Side-chain edits in a minibinder against a TetR-type protein

The target is an HTH TetR-type domain-containing protein from Erysipelotrichaceae. Its binding site is mostly helical and takes in a basic stretch near the N terminus, a helix with acidic and nonpolar side chains, and a neighbouring surface of mixed charge.

The target sequence, which may be one domain of the protein, is: MAGVKNNRRVQYTKQVIKQSFLKILEEKDISKVSVKEICELADVNRGTFYLHYQDSNDLFNQIEDELIASVMPILQIEGEGFIHVWLSKLIHLLNENRTVSRIILTDYQNSRLVKNVFAEVQNMAMRDFSKDFKENDPRILNFYFVFFVQGSIGTILEWLKDDAGVSEQELTDALTKVLERISILGLKHV

The starting binder, of 91 residues, is: GSSPPPLSPEMKAARQELLSAAAEYQKIKQRLKDREDRRAAARAEGGDDDDDEDEEEDREDEREASRLLREIRRLFAELDRLRAEFARAAS

Backbone model:
Amino acid sequence: MAGVKNNRRVQYTKQVIKQSFLKILEEKDISKVSVKEICELADVNRGTFYLHYQDSNDLFNQIEDELIASVMPILQIEGEGFIHVWLSKLIHLLNENRTVSRIILTDYQNSRLVKNVFAEVQNMAMRDFSKDFKENDPRILNFYFVFFVQGSIGTILEWLKDDAGVSEQELTDALTKVLERISILGLKHV
Amino acid sequence: GSSPPPLSPEMKAARQELLSAAAEYQKIKQRLKDREDRRAAARAEGGDDDDDEDEEEDREDEREASRLLREIRRLFAELDRLRAEFARAAS
Repeated sequence: MAGVKNNRRVQYTKQVIKQSFLKILEEKDISKVSVKEICELADVNRGTFYLHYQDSNDLFNQIEDELIASVMPILQIEGEGFIHVWLSKLIHLLNENRTVSRIILTDYQNSRLVKNVFAEVQNMAMRDFSKDFKENDPRILNFYFVFFVQGSIGTILEWLKDDAGVSEQELTDALTKVLERISILGLKHV
Repeated sequence: GSSPPPLSPEMKAARQELLSAAAEYQKIKQRLKDREDRRAAARAEGGDDDDDEDEEEDREDEREASRLLREIRRLFAELDRLRAEFARAAS
């Protein structure tokens, strides 16, 4: 009975539950999703669900934790042009997880992912902005950072809703060009 | 001009623990994927994909992955508290 052992693998069970949950979230607000619905769609009993998750909110939080674990290594990338590398990898990650990403970015002010990403990148991004905009006042640099992050979130969210035929690479290049264009126009050397 | 202030020793330690937990989590997820890919390849060739050793390793890896996700959540909450404490002290 080869299928019996494979059907009880934890990885497979968690994947089916996650996929069923995300499918429901395409049509319903998370506050309206029940464990019963998830289990019915996944074809698992509630006991099996509760081995892994406390409820639908816990399931969403664990998916968000998985995204956080994927983002942290990206944000350690340094060197020339690191913002382009960050954007490229972050856009790809968010696109690979479109349903969760749309929910997170729609309510980004309450997202654990966004809050912790914001905190991790703030100092590094502001140093790069200080050079690019020739600005040393941390109060002003913080507003440049806020503009960049919120503009990027809004742009990526609209793209996830309707990409209009724009690829990941094209979106990454567009956001990078906005930063480089502003930097080029702001750099006037004597 | 001024540069951003450095992280406190406590914040640096928690951040390093978080980075380490995230890296280990990614290794485990990749290991789980690699075993599944091998099983999928065996099925495509008509072979037997039932392996008790793989099932045991998957269970151990899933337990450790779940532990690491809880640790990541705890460390982010700790960093949030430390950042809030630093901000209050600086005001």

All structures and binding outcomes described here are computational predictions, not measurements.

The binder meets the target with two helices. The first lies along target Ala69, Met72 and Gln76, while the second runs from target Arg9 past Asp65 to Lys115. Each mutant is made from, and compared with, the best design so far, called the baseline.

The first mutant combines Asp52→Ser and Arg59→Glu, and the modelled interface is essentially unchanged. Binder position 52 makes no lasting target contact in either form. Arg59 only grazes target Val10, whereas Glu59 hydrogen-bonds to target Asn7. The new bond brings no evident net benefit, and the baseline stays.

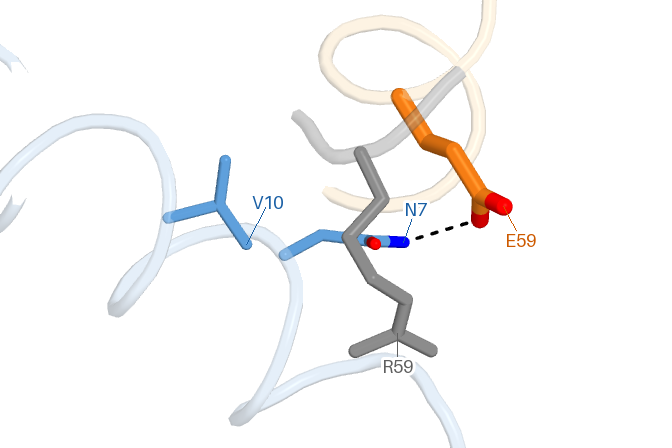
Arg59→Glu is shown with the old side chain in gray, the new one in orange, and target Asn7 and Val10 in blue. Each close-up shows one of several predicted models, with close polar atoms joined by dashes; a bond that most other predictions lack is treated as absent in the text.

With Asp80→Lys, in the second helix, the modelled interface deteriorates sharply. Asp80 rests against target Lys115 and forms a salt bridge with it. The mutant cannot be placed reliably on the target, but the likely cause is that an attraction has become a repulsion between two lysines. Asp80 stays.

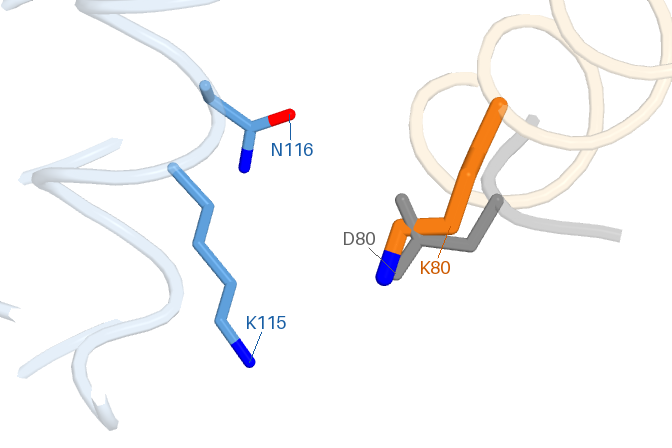
Asp80→Lys is shown beside target Lys115 and Asn116.

Ala22→Ser together with Ala77→Asn improves the modelled interface. In the first helix, Ser22 keeps alanine's contact with target Ala69 and also reaches Met72, while nearby binder Gln26 gains packing against target Ala69 and Ser70. Position 77, previously without a stable contact, now brushes target Arg112. A closer fit of the first helix may be responsible, though neither edit is tested alone. Both enter the baseline.

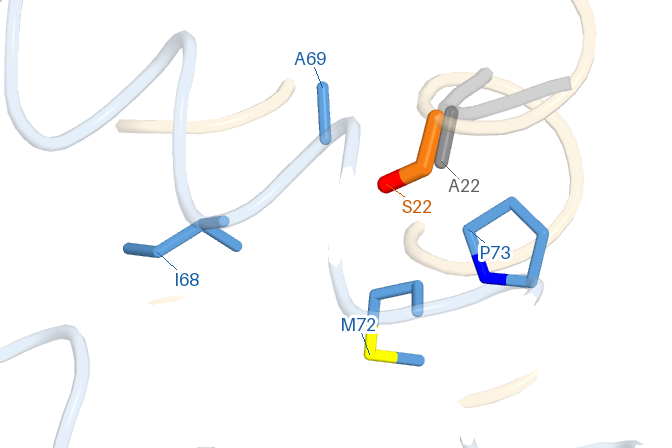
Ala22→Ser is drawn with target Ile68, Ala69, Met72 and Pro73.

The next mutant carries Arg83→Pro, and the modelled interface deteriorates greatly. Arg83 lies against target Ala119; proline loses that contact, and the binder shifts. Proline has no backbone amide hydrogen to donate within a helix, so distortion of the second helix may matter more than the lost contact. The edit is dropped.

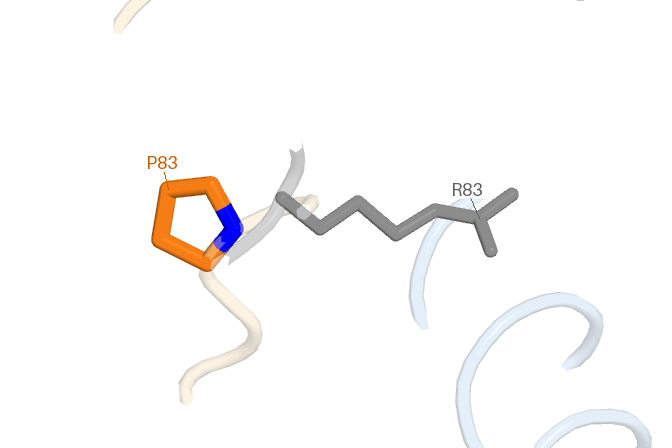
Arg83→Pro is shown with the old binder overlaid on the new pose and no target residue near enough to draw.

When Glu60→Gln is paired with Glu62→Arg, the modelled interface deteriorates. Position 60 has no steady partner before or after. Arg62 retains glutamate's packing against target Gln11 and adds a hydrogen bond, but it also brings positive charge near target Lys14, which plausibly outweighs the bond. Neither edit is kept.

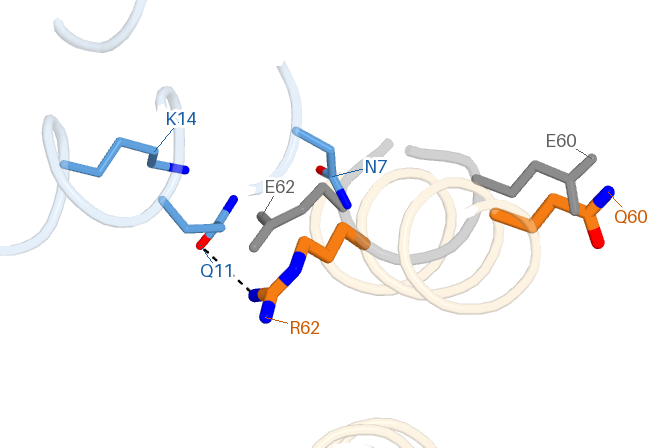
Glu62→Arg and Glu60→Gln appear with target Asn7, Gln11 and Lys14.

Arg15→Lys and Arg59→Gly come next, and the modelled interface again deteriorates. Lys15 preserves the salt bridge to target Glu120, while Gly59 gives up most of arginine's contact with target Asn7. Lysine's shorter reach or glycine's tendency to loosen a helix could contribute, but the two cannot be separated here. The baseline stands.

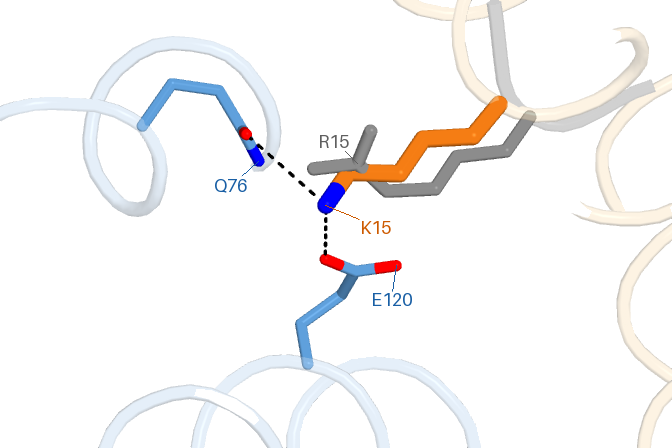
Arg15→Lys is shown with target Gln76 and Glu120.

With Arg59→Asn alone, the modelled interface improves. Where arginine leans on target Asn7, asparagine hydrogen-bonds to the backbone of target Arg8 and Val10. Binder Glu36 and Arg39 also gain hydrogen bonds to target Tyr12. A short, neutral amide can both donate and accept hydrogen bonds, which probably suits the exposed backbone of this basic stretch. Asn59 joins the baseline.

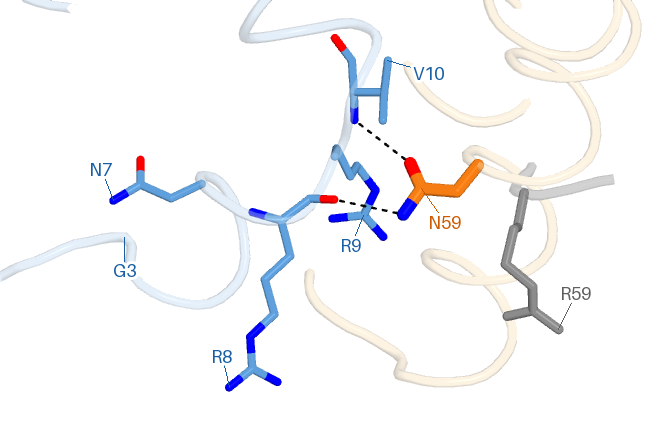
Arg59→Asn is drawn with target Gly3, Asn7, Arg8, Arg9 and Val10.

Combining Arg73→Val with Arg83→Val causes a large deterioration in the modelled interface. In the baseline, Arg73 forms salt bridges with target Asp58 and Asp65, and Arg83 touches target Ala119. No dependable arrangement emerges for the mutant, which is discarded. Valine cannot form those bridges and is a poor helix former, either of which could contribute.

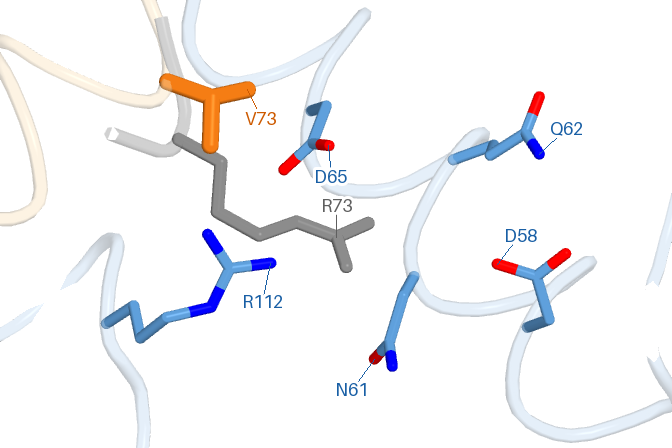
Arg73→Val is shown among target Asp58, Asn61, Gln62, Asp65 and Arg112.

Under the single edit Arg73→Met, the modelled interface also deteriorates severely. Methionine packs against target Asp65 and Ile68, but the salt bridges disappear, and binder Leu19 and Ser22 lose contact with target Met72. Since methionine is long and favors helices, the missing charge is the likeliest explanation, even though target Arg112 lies nearby. Arg73 is retained.

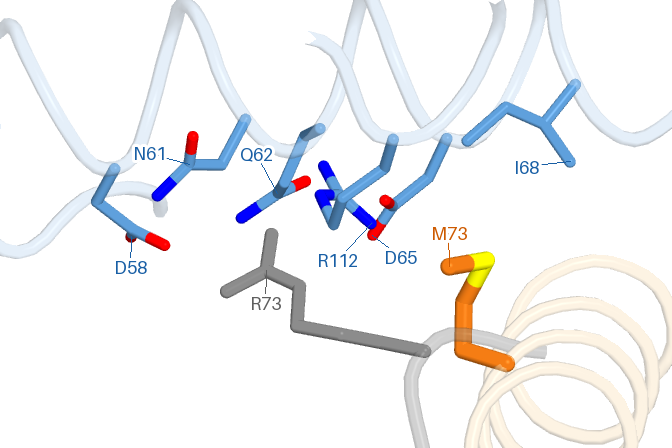
Arg73→Met appears with target residues including Asp58, Asp65, Ile68 and Arg112.

The mutant with Leu19→Arg and Arg83→Ile shows a deterioration of the modelled interface. Leu19 contacts target Met72 and Gln76, whereas Arg19 keeps only Gln76. Ile83 still meets target Ala119, but nearby binder Asp80 loses its salt bridge, and binder Arg15 loses its hydrogen bond to target Gln76. Either edit could be responsible, and neither is carried forward.

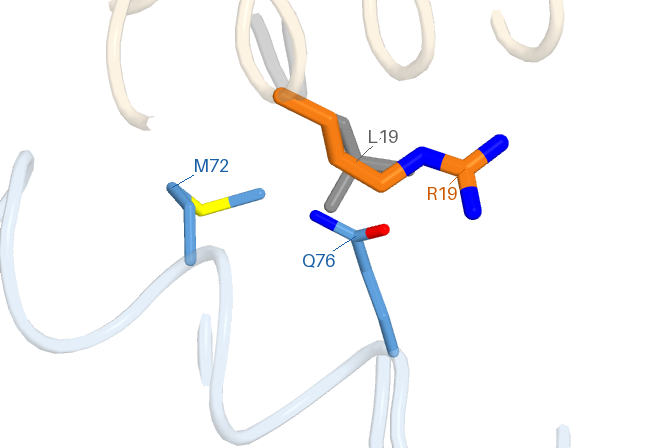
Leu19→Arg is shown beside target Met72 and Gln76.

Pro6→Glu leaves the modelled interface about where it was. This position lies in the binder's N-terminal loop, where neither side chain engages the target consistently, which presumably explains the tolerance. The baseline keeps proline.

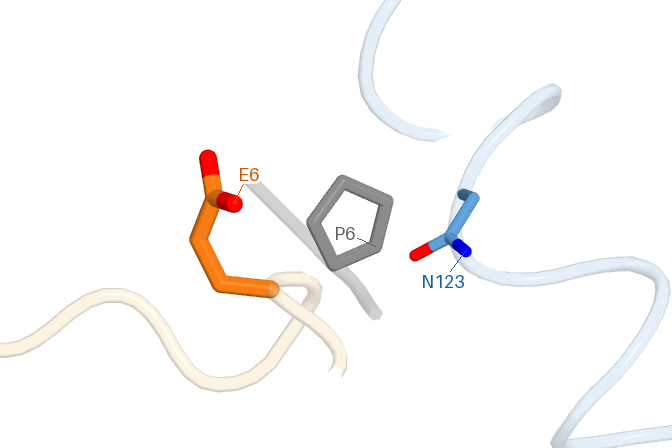
Pro6→Glu is drawn with target Asn123.

With Arg39→Tyr and Glu62→Tyr, the modelled interface deteriorates steeply. Arg39 touches target Arg9 and hydrogen-bonds to Tyr12, and Tyr39 does neither. Tyr62 stays against target Gln11 but loses glutamate's contact with Val10 and salt bridge to Lys14, and the binder moves. Like the earlier arginine at position 62, this suggests a preference for an acid there, although both mutants carry a second edit. The pair is set aside.

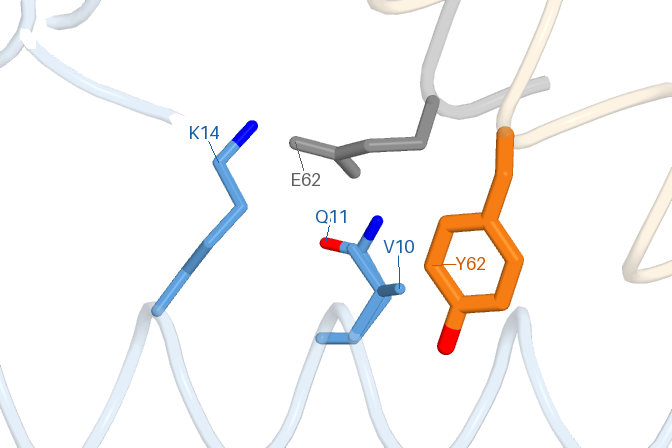
Glu62→Tyr is shown with target Val10, Gln11 and Lys14.

After Tyr25→Phe, in the first helix, the modelled interface holds steady. Both rings lie against target Glu66 and Ala69, so the hydroxyl appears to add little. Tyr25 remains in the baseline.

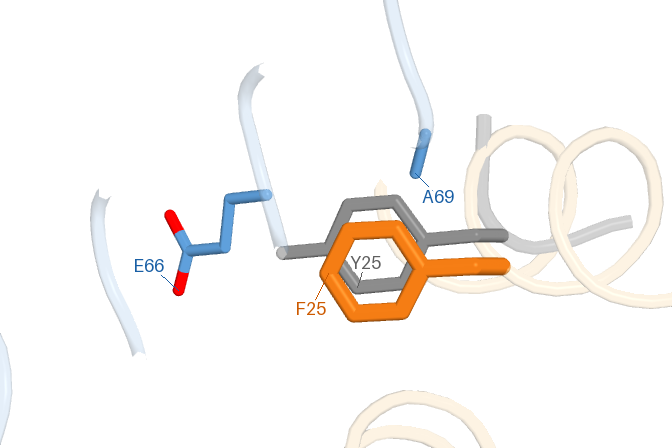
Tyr25→Phe appears beside target Glu66 and Ala69.

Arg15→Leu with Asn59→Tyr makes the modelled interface deteriorate greatly. Leucine loses arginine's hydrogen bond to target Gln76 and salt bridge to Glu120, and only skims Met72 and Glu120. Tyr59 trades the backbone hydrogen bonds for packing against target Gly3, Val4 and Asn7. The binder shifts, perhaps because polar anchors vanish at both ends of the interface. The baseline is unchanged.

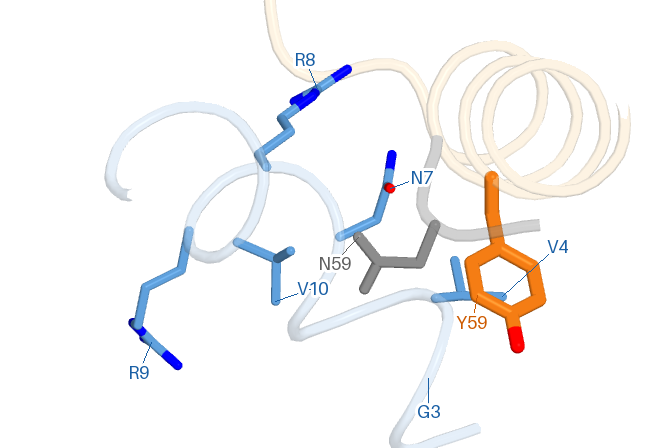
Asn59→Tyr is drawn with target Gly3, Val4 and Asn7 through Val10.

Ala23→Glu with Ile72→Val improves the modelled interface. Ala23 has no lasting target contact, and Glu23 only brushes target Pro73. Ile72 packs against target Ile68 and Ala69, while the smaller valine keeps just Ile68. These contacts do not explain the gain or show which edit supplies it. Both are carried forward.

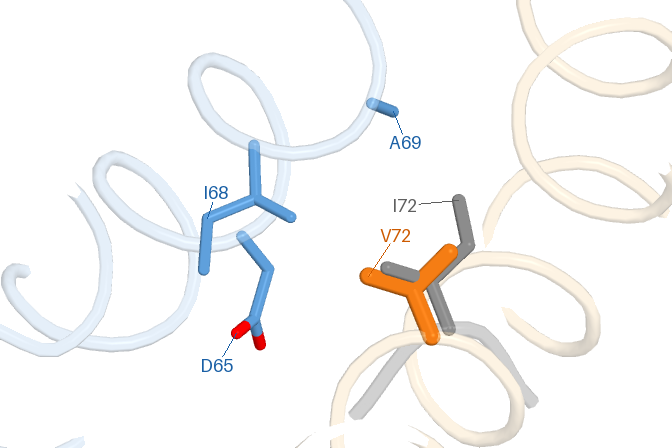
Ile72→Val is shown with target Asp65, Ile68 and Ala69.

This mutant is the best design overall, with a confidently modelled interface that is greatly improved over the start. It carries Ala22→Ser, Ala23→Glu, Arg59→Asn, Ile72→Val and Ala77→Asn.

Its sequence is: GSSPPPLSPEMKAARQELLSASEEYQKIKQRLKDREDRRAAARAEGGDDDDDEDEEEDNEDEREASRLLREVRRLFNELDRLRAEFARAAS

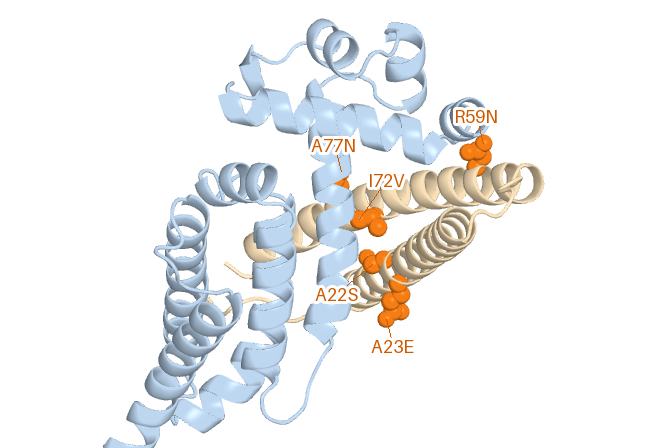
The final complex is shown with the target in pale blue, the binder in pale orange, and side chains that differ from the start as orange spheres.

The predictions favor a binder that matches the target's charges locally. The clearest cases, each supported by a single edit, are arginine at binder position 73 against target Asp58 and Asp65, an acid at 80 against target Lys115, and a neutral asparagine at 59 to bond with the backbone of the basic N-terminal stretch. Paired edits suggest, less firmly, arginine at 15 for target Gln76 and Glu120, glutamate at 62 for target Lys14, and leucine at 19 against target Met72. In the final model, binder Asp51, Asp54, Glu55 and Asp58 also form salt bridges with target Arg8 or Arg9.

Around target Ile68, Ala69 and Met72, the favored binder has compact side chains, Ser22 and Val72, although each arrives with a partner edit. Position 25 accepts either tyrosine or phenylalanine. The predictions argue against reversing or removing the paired charges, placing proline within the second helix, and exchanging polar anchors for hydrophobic or aromatic side chains that offer only packing.